Q: What is the starting design, and how does it sit on its target?

A: It is a nanobody against a DUF2442 domain-containing protein from Ignavibacteria. All structures, and all verdicts on whether binding rises, falls or holds, are computed rather than measured.

Q: Here is the target: MPRLVSVKPNDSLKIFLRYEDGVEGHIDLSKTIDRNGFDELRDYSQFSKIYFDEHTDELCWPCGVRMCTNALYRQVSLLSLMNRLKISIDNV

And the starting binder: QVQLQESGGGLVQPGGSLRLSCAASGSIGPINFMGWYRQAPGKQREQVATIFDDGSTRYADSVKGRFTISRDNAKNTVYLQMNSLKPEDTAVYYCNAIEVGRSGLGRHSWGQGTQVTVSS

Modelled complex:
Amino acid sequence: MPRLVSVKPNDSLKIFLRYEDGVEGHIDLSKTIDRNGFDELRDYSQFSKIYFDEHTDELCWPCGVRMCTNALYRQVSLLSLMNRLKISIDNV
Amino acid sequence: QVQLQESGGGLVQPGGSLRLSCAASGSIGPINFMGWYRQAPGKQREQVATIFDDGSTRYADSVKGRFTISRDNAKNTVYLQMNSLKPEDTAVYYCNAIEVGRSGLGRHSWGQGTQVTVSS
Repeated sequence: MPRLVSVKPNDSLKIFLRYEDGVEGHIDLSKTIDRNGFDELRDYSQFSKIYFDEHTDELCWPCGVRMCTNALYRQVSLLSLMNRLKISIDNV
Repeated sequence: QVQLQESGGGLVQPGGSLRLSCAASGSIGPINFMGWYRQAPGKQREQVATIFDDGSTRYADSVKGRFTISRDNAKNTVYLQMNSLKPEDTAVYYCNAIEVGRSGLGRHSWGQGTQVTVSS
């Protein structure tokens, strides 16, 4: 799997991810946070402390929440493809 | 690579106090998060206290009001003041440091651990 090379949070509970193969995109984590009861992450001062652990290949927050990047890569790849297809349709 | 040197562990009676120190060296840039974890025999390692680069702190519920984390940025040293110690606080305490780059990539560094024993 390609490595994650950038993660950037925003104040709408989204993260921008970029992978070494150029795949990139935003993932909305608001529903994941609600569904899993990660209430601490609704506070942007906590959410914004996201980092990628290069040793374990996980997205982490210092409060203890961790997420596997493999499923996120597939999701970002799909969203990136959908956006390219939407742009191509609009330009026809 | 950040290297971490812990000190201040030992044997103390219930109700006593200890102060742990962790000095960081070898950092190329600022260390974004520093903190303490602990692991008791037969238990998973758990977060105890974390201090962030903006000065905010986070504590485990089991230690709130008894433990205080602080940081000396000039020395890259973090301290854990442990008051009102209980036998349940007996564990190996590990210092942790996380450097986070502008791209959001983080590197964990761990100390060797220092034993804290609370026993009568």

Numbering sequentially along each chain, which residues meet?

A: The binder's CDR3 loop lies along target strands, making backbone hydrogen bonds from Ser103 to target Val7, Gly104 to target Phe52, and Gly106 to target Phe52 and Glu54. Binder Phe33, Ile98, Val100 and His108 gather around target Tyr51, while binder Phe33 and Phe52 rest against target Lys49 and Pro62. Salt bridges join binder Asp54, Arg58 and Arg107 to target Lys49, Glu40 and Glu54, respectively. Each round alters the template, the best design so far.

Q: Would R102D strengthen the predicted grip?

A: No, predicted binding stays roughly where it was. Binder Arg102, in CDR3, only grazes target Lys8. Aspartate might suit that positive neighbour, but the variant has no reliable pose to show it. The template is unchanged.

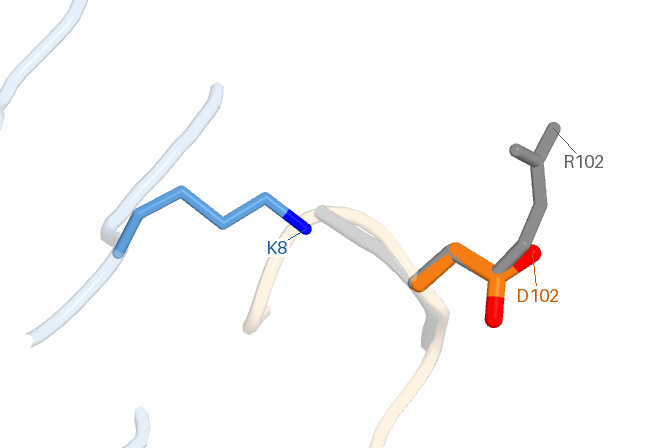
R102D near target Lys8, with the old side chain gray, the new one orange and target residues blue. Each close-up shows one of several predicted models, with close polar atoms joined by dashes; the description keeps to bonds found in a majority of the models.

Q: True or false: F33M+V100R+S103R would cost some predicted binding.

A: True, binding is predicted to fall. Binder Phe33 and Val100 lose their original side chains against target Tyr51, and a long arginine replaces Ser103 beside target Ser6. With the new pose uncertain, blame cannot be divided.

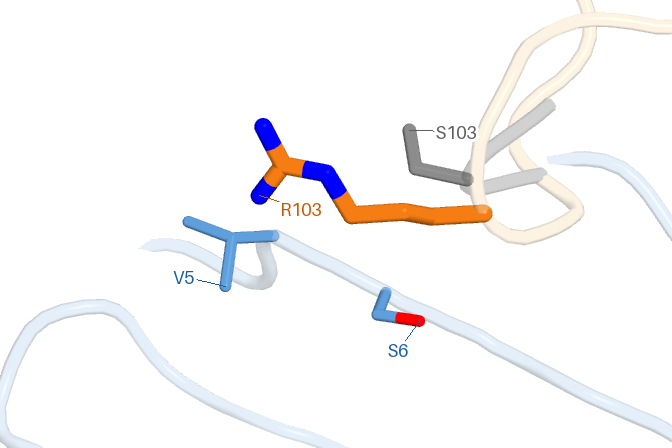
S103R with target Val5 and Ser6.

Q: Determine whether predicted binding rises after S103Y.

A: No, it falls in the prediction. Binder Ser103 nestles against target Ser6 while its backbone bonds to Val7. A tyrosine ring may be too bulky there, though no dependable pose confirms this.

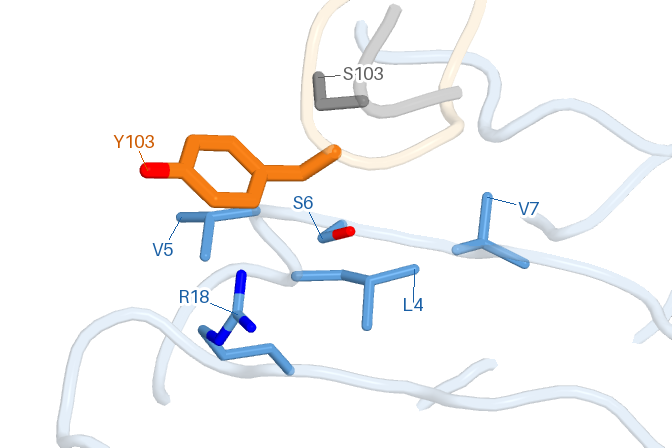
S103Y laid onto the earlier pose, with target Val5, Ser6 and Val7.

Q: Does the F33L+R58L+G104I variant hold on as well as before?

A: No, it is expected to hold less well. The binder gives up an aromatic ring, Arg58's charge opposite target Glu40, and a flexible glycine bonded to target Phe52. Any of these could matter, and the pose is unresolved.

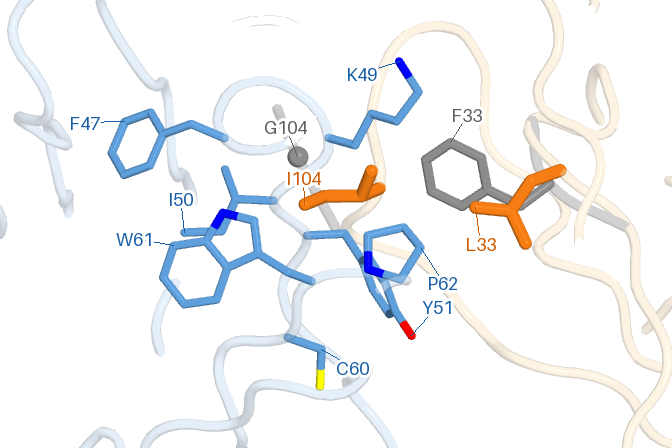
G104I and F33L laid onto the earlier pose, with target Lys49, Tyr51 and Pro62.

Q: Is I98V+L105R+H108E likely to harm binding?

A: Yes, it is predicted to be harmful. In the template, binder Ile98 touches target Tyr51, His108 hydrogen-bonds to it, and Leu105 lies against target Val5, Phe52 and Glu54. The variant cannot be placed reliably, so no single change stands out.

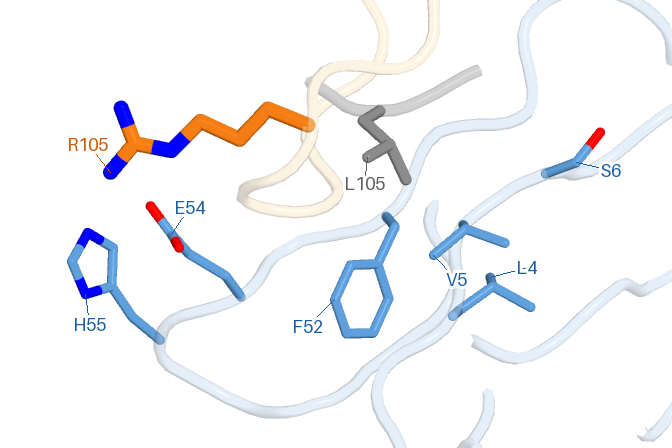
L105R with target Val5, Phe52 and Glu54.

Q: Would D54E+S56P+G104Q tighten the modelled grip?

A: No, the modelled grip weakens. Glutamate lengthens the binder's acid facing target Lys49, proline stiffens CDR2 where Ser56 brushes that lysine, and glutamine adds bulk at Gly104. Disturbed loop geometry is plausible, but there is no firm pose to inspect.

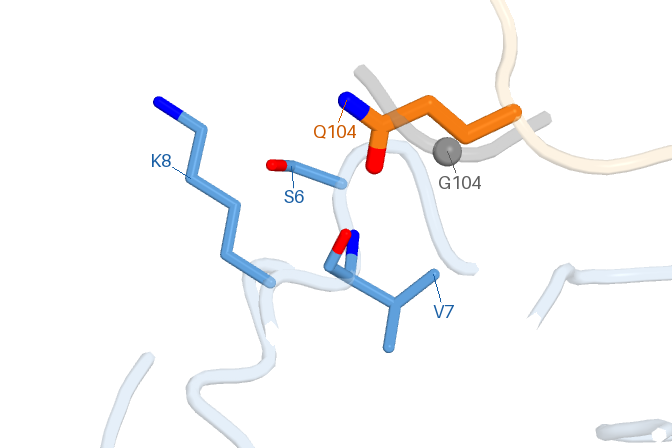
G104Q laid onto the earlier pose, with target Ser6, Val7 and Lys8.

Q: True or false: E99L would lose some computed binding.

A: True, computed binding drops. Binder Glu99 has no lasting target contact and the variant's pose is unsettled, so contacts do not explain this. Perhaps the glutamate helps shape CDR3.

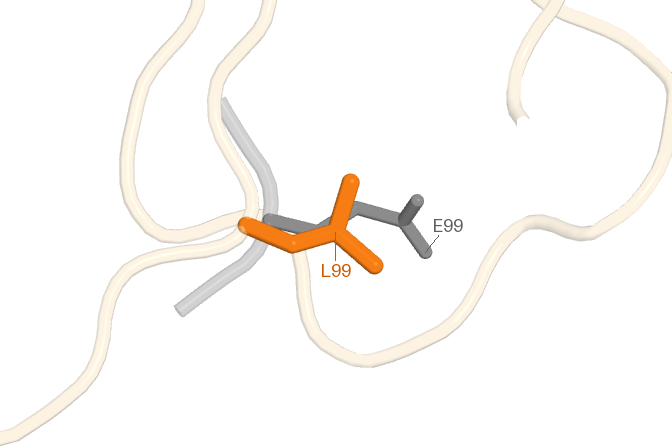
E99L laid onto the earlier pose, with no target residue close enough to draw.

Q: Does predicted binding rise after I98L+V100M+R107Q?

A: No, the prediction is a decline. The binder's branched side chains against target Tyr51 are reshaped, and glutamine lacks the charge that pairs Arg107 with target Glu54. Without a trustworthy pose, these effects remain inseparable.

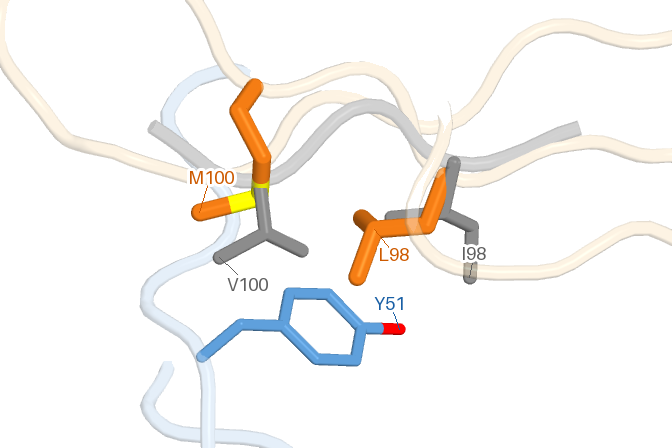
I98L and V100M laid onto the earlier pose, with target Tyr51.

Q: Does S103G+G106A+H108E hold on just as well?

A: No, its predicted hold is weaker. Binder Ser103 and Gly106 both bond to the target's backbone, and His108 lies against target Tyr51 and Asp53. Altered flexibility could upset that pairing, though the variant's placement is too uncertain to tell.

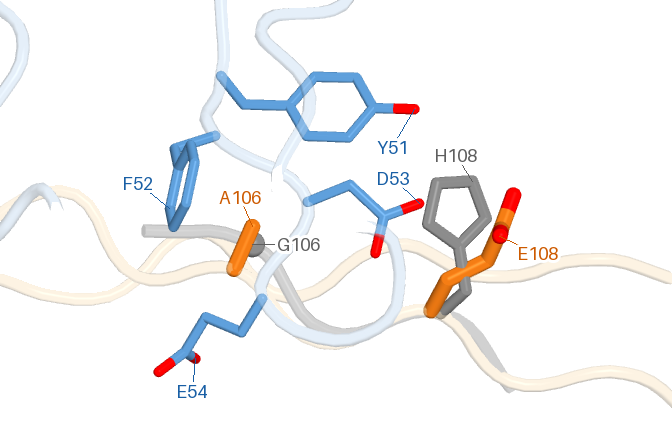
H108E and G106A laid onto the earlier pose, with target Tyr51, Phe52, Asp53 and Glu54.

Q: Is G101D+L105R+H108E likely to be harmful?

A: No, it is predicted to be highly beneficial, and it becomes the template. Binder Arg105 gives up leucine's contact with target Val5 but still lies along target Phe52 and Glu54, adding a salt bridge to the latter. A positive charge plausibly suits this acidic stretch.

Q: Do the other changes explain the gain?

A: Not through contacts. Binder position 101 makes no steady contact before or after. Glu108 loses histidine's hold on target Tyr51 and sits near the like charge of target Asp53, while binder Gly106 loses its bond to target Glu54. L105R+H108E also fared worse earlier alongside I98V, so the credit belongs to the whole combination.

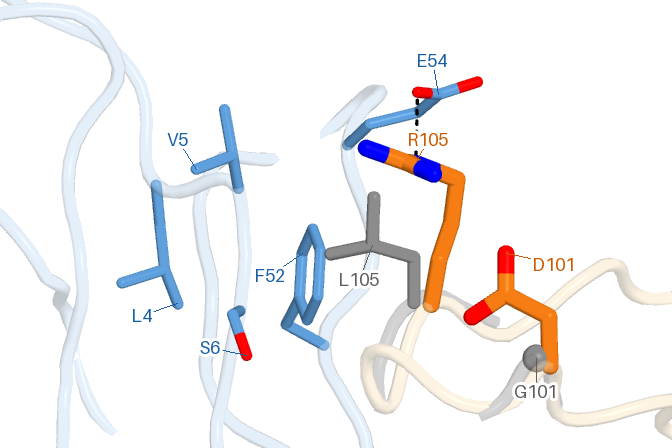
L105R and G101D with target Val5, Phe52 and Glu54.

Q: Would G29S+N32D+M34V strengthen the computed grip?

A: No, the computed grip weakens greatly, and no clear pose emerges. None of these binder CDR1 residues steadily touches the target, so lost contacts offer no explanation.

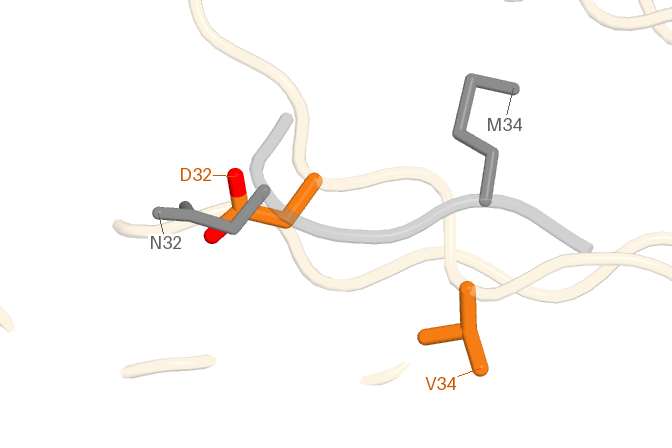
M34V and N32D laid onto the earlier pose, with no target residue close enough to draw.

Q: True or false: M34V alone would cost predicted binding.

A: True, the predicted loss is large, again without a reliable pose. This change is therefore enough to do serious damage. Binder Met34 usually points into a nanobody's core, so it may support the loop that presents Phe33.

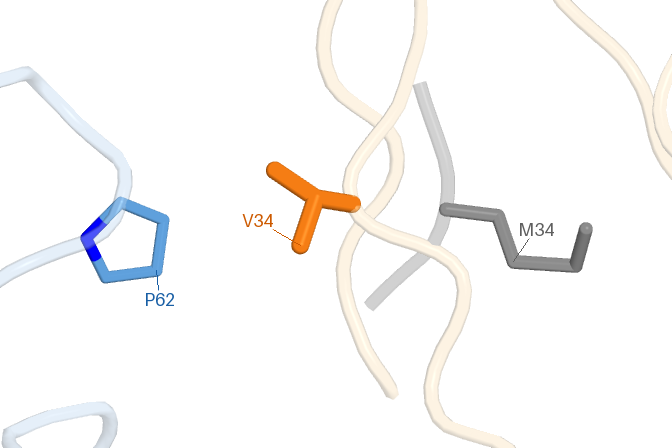
M34V laid onto the earlier pose, with target Pro62.

Q: Determine whether modelled binding rises after F33W+F52L+R58D.

A: No, modelled binding falls steeply. Binder Trp33 keeps target Pro62 but loses Lys49 and Tyr51, while Leu52 retains its neighbours. Asp58 abandons arginine's salt bridge to target Glu40 and hydrogen bond to the Cys63 backbone, perhaps repelled by the glutamate. Binder Gln47 loses its bond to the target's Pro62 backbone, and binder Asp53 replaces Asp54 as the partner of target Lys49.

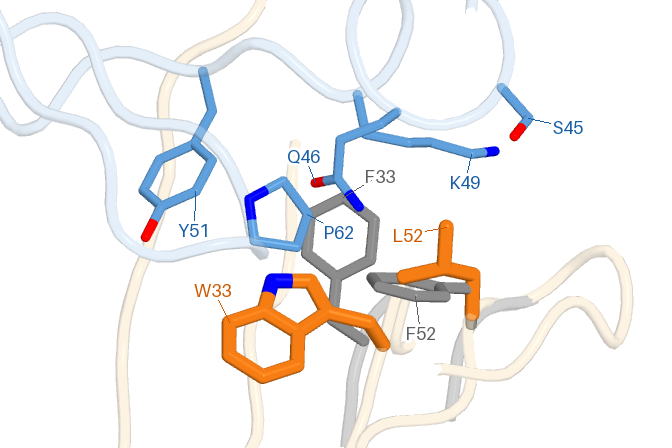
F33W and F52L with target Lys49, Tyr51 and Pro62.

Q: Does the F52W+R58L+G106T variant keep its hold?

A: No, it is predicted to hold far less well. The binder's ring against target Lys49 and Pro62 grows, Arg58's charge disappears, and a branched residue replaces a backbone-pairing glycine. No convincing pose shows which matters most.

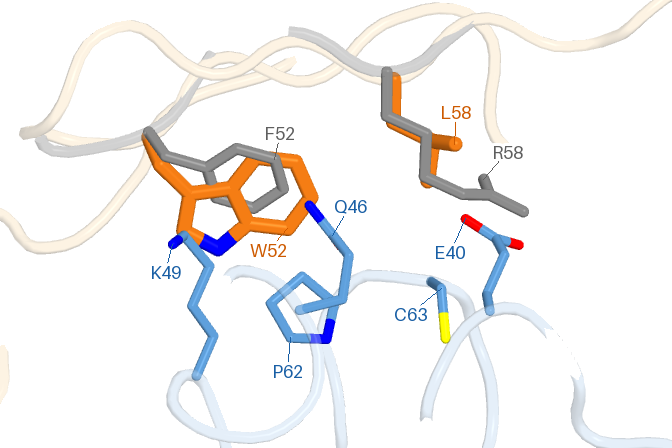
R58L and F52W laid onto the earlier pose, with target Glu40, Lys49, Pro62 and Cys63.

Q: Is F33Q likely to hurt binding?

A: Yes, severely, according to the prediction. The binder shifts to a different pose, where Gln33 touches target Lys49 and hydrogen-bonds to the Ile50 backbone but misses Tyr51 and Pro62. Phenylalanine's flat, nonpolar ring seems to anchor the original arrangement.

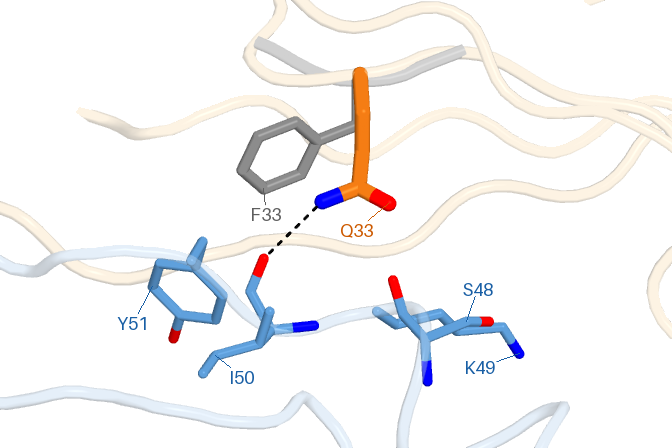
F33Q with the old binder laid onto the new pose, beside target Lys49, Ile50 and Tyr51.

Q: Would F33L+G104N+R105H improve the predicted grip?

A: No, the predicted grip is much weaker. The binder loses Phe33's ring, Gly104's flexibility and Arg105's dependable charge beside target Glu54. The pose is undetermined, leaving each a possible cause.

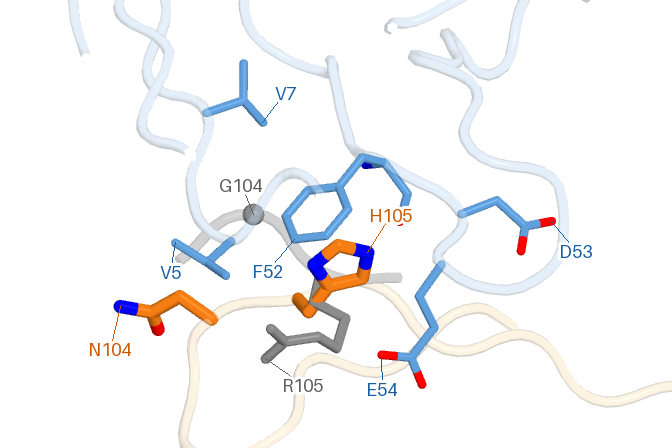
R105H and G104N laid onto the earlier pose, with target Phe52, Asp53 and Glu54.

Q: True or false: F33H+I98V+S103G would give up some expected binding.

A: True, binding is expected to drop. Binder His33 keeps target Tyr51 and Pro62 but loses Lys49, which gains a salt bridge with binder Asp53. Val98 still touches target Tyr51, and Gly103 keeps the backbone bond to target Val7 but leaves Ser6. Thinner packing may account for the loss.

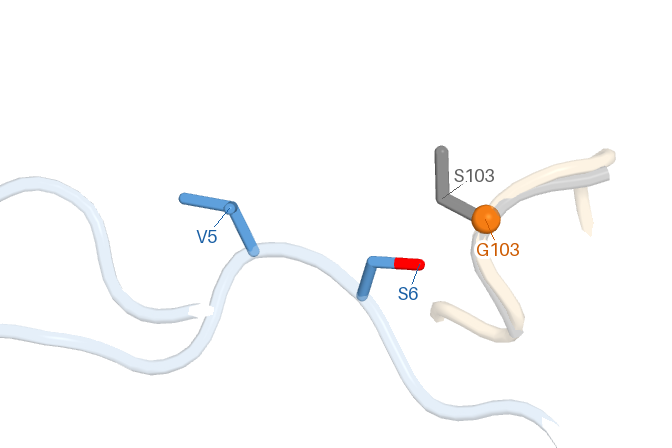
S103G with target Val5 and Ser6.

Q: Does computed binding rise after F52L?

A: No, computed binding falls. Binder Leu52 still meets target Lys49 and Pro62, but the lysine loses contact with binder Phe33 and trades binder Asp54 for Asp53. That trade also accompanied F52L earlier, suggesting the ring helps position the lysine.

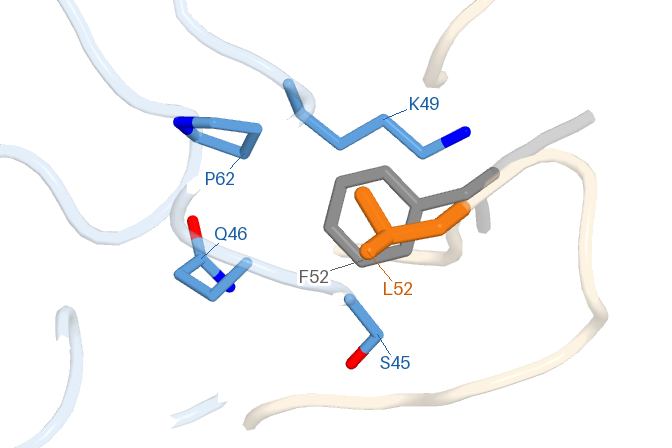
F52L with target Lys49 and Pro62.

Q: Does R102D, made on the present template, hold on as well as before?

A: Yes, and it is predicted to hold better, so it is carried forward. Binder Arg102 has no steady contact here, and Asp102 only skims target Lys8. Charge attraction may help, but so faint a contact explains little. The same change was about neutral on the starting design, so its value appears to depend on context.

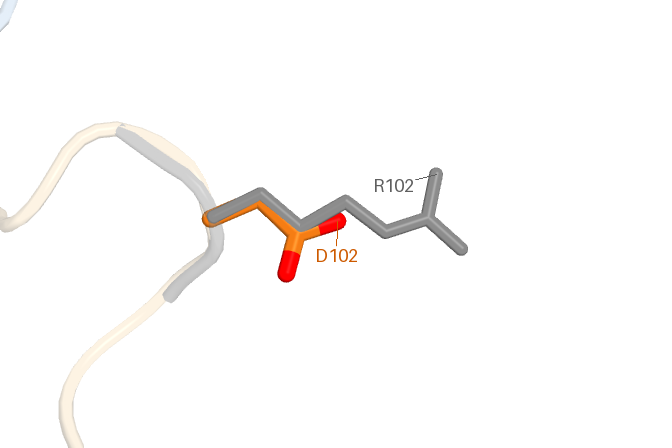
R102D, with no target residue close enough to draw.

Q: Which design is best overall?

A: The one carrying G101D+R102D+L105R+H108E, with a confidently modelled interface and far better predicted binding than the start.

Its sequence is: QVQLQESGGGLVQPGGSLRLSCAASGSIGPINFMGWYRQAPGKQREQVATIFDDGSTRYADSVKGRFTISRDNAKNTVYLQMNSLKPEDTAVYYCNAIEVDDSGRGRESWGQGTQVTVSS

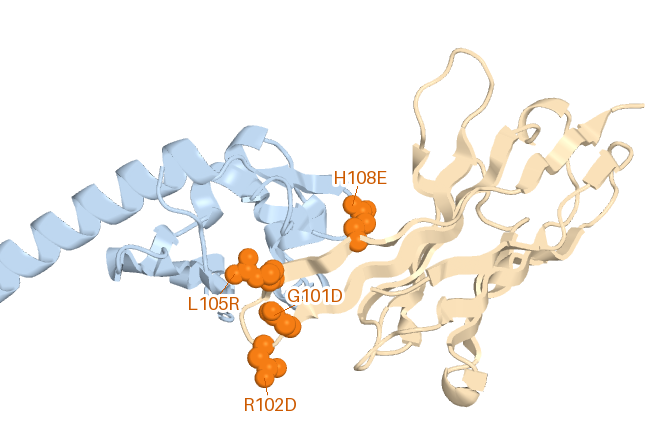
The final complex, with the target pale blue, the binder pale orange and the changed side chains as orange spheres.

Q: What does this target want from a binder?

A: The predictions favor phenylalanine at binder positions 33 and 52, against target Lys49 and Pro62, with Phe33, Ile98 and Val100 covering target Tyr51. They keep small residues at binder 103, 104 and 106, where the backbone pairs with target Val7 and Phe52, and Gln47 bonded to the target's Pro62 backbone. Complementary charges complete the interface: binder Asp54 with target Lys49, Arg58 with target Glu40, and Arg107 with target Glu54. Several of these positions were changed only in groups, so their individual importance is inferred.

The predictions also favor binder Asp101, Arg105 and Glu108 as a set, with Asp102 added. In the final model, Arg105 lies against target Phe52 and Glu54 without its earlier salt bridge, and Glu108 remains near the like-charged target Asp53, so neither is an established requirement. The predictions disfavor glutamine at binder 33, leucine at 52 and tyrosine at 103, as well as M34V and E99L, which alter residues with no steady target contact.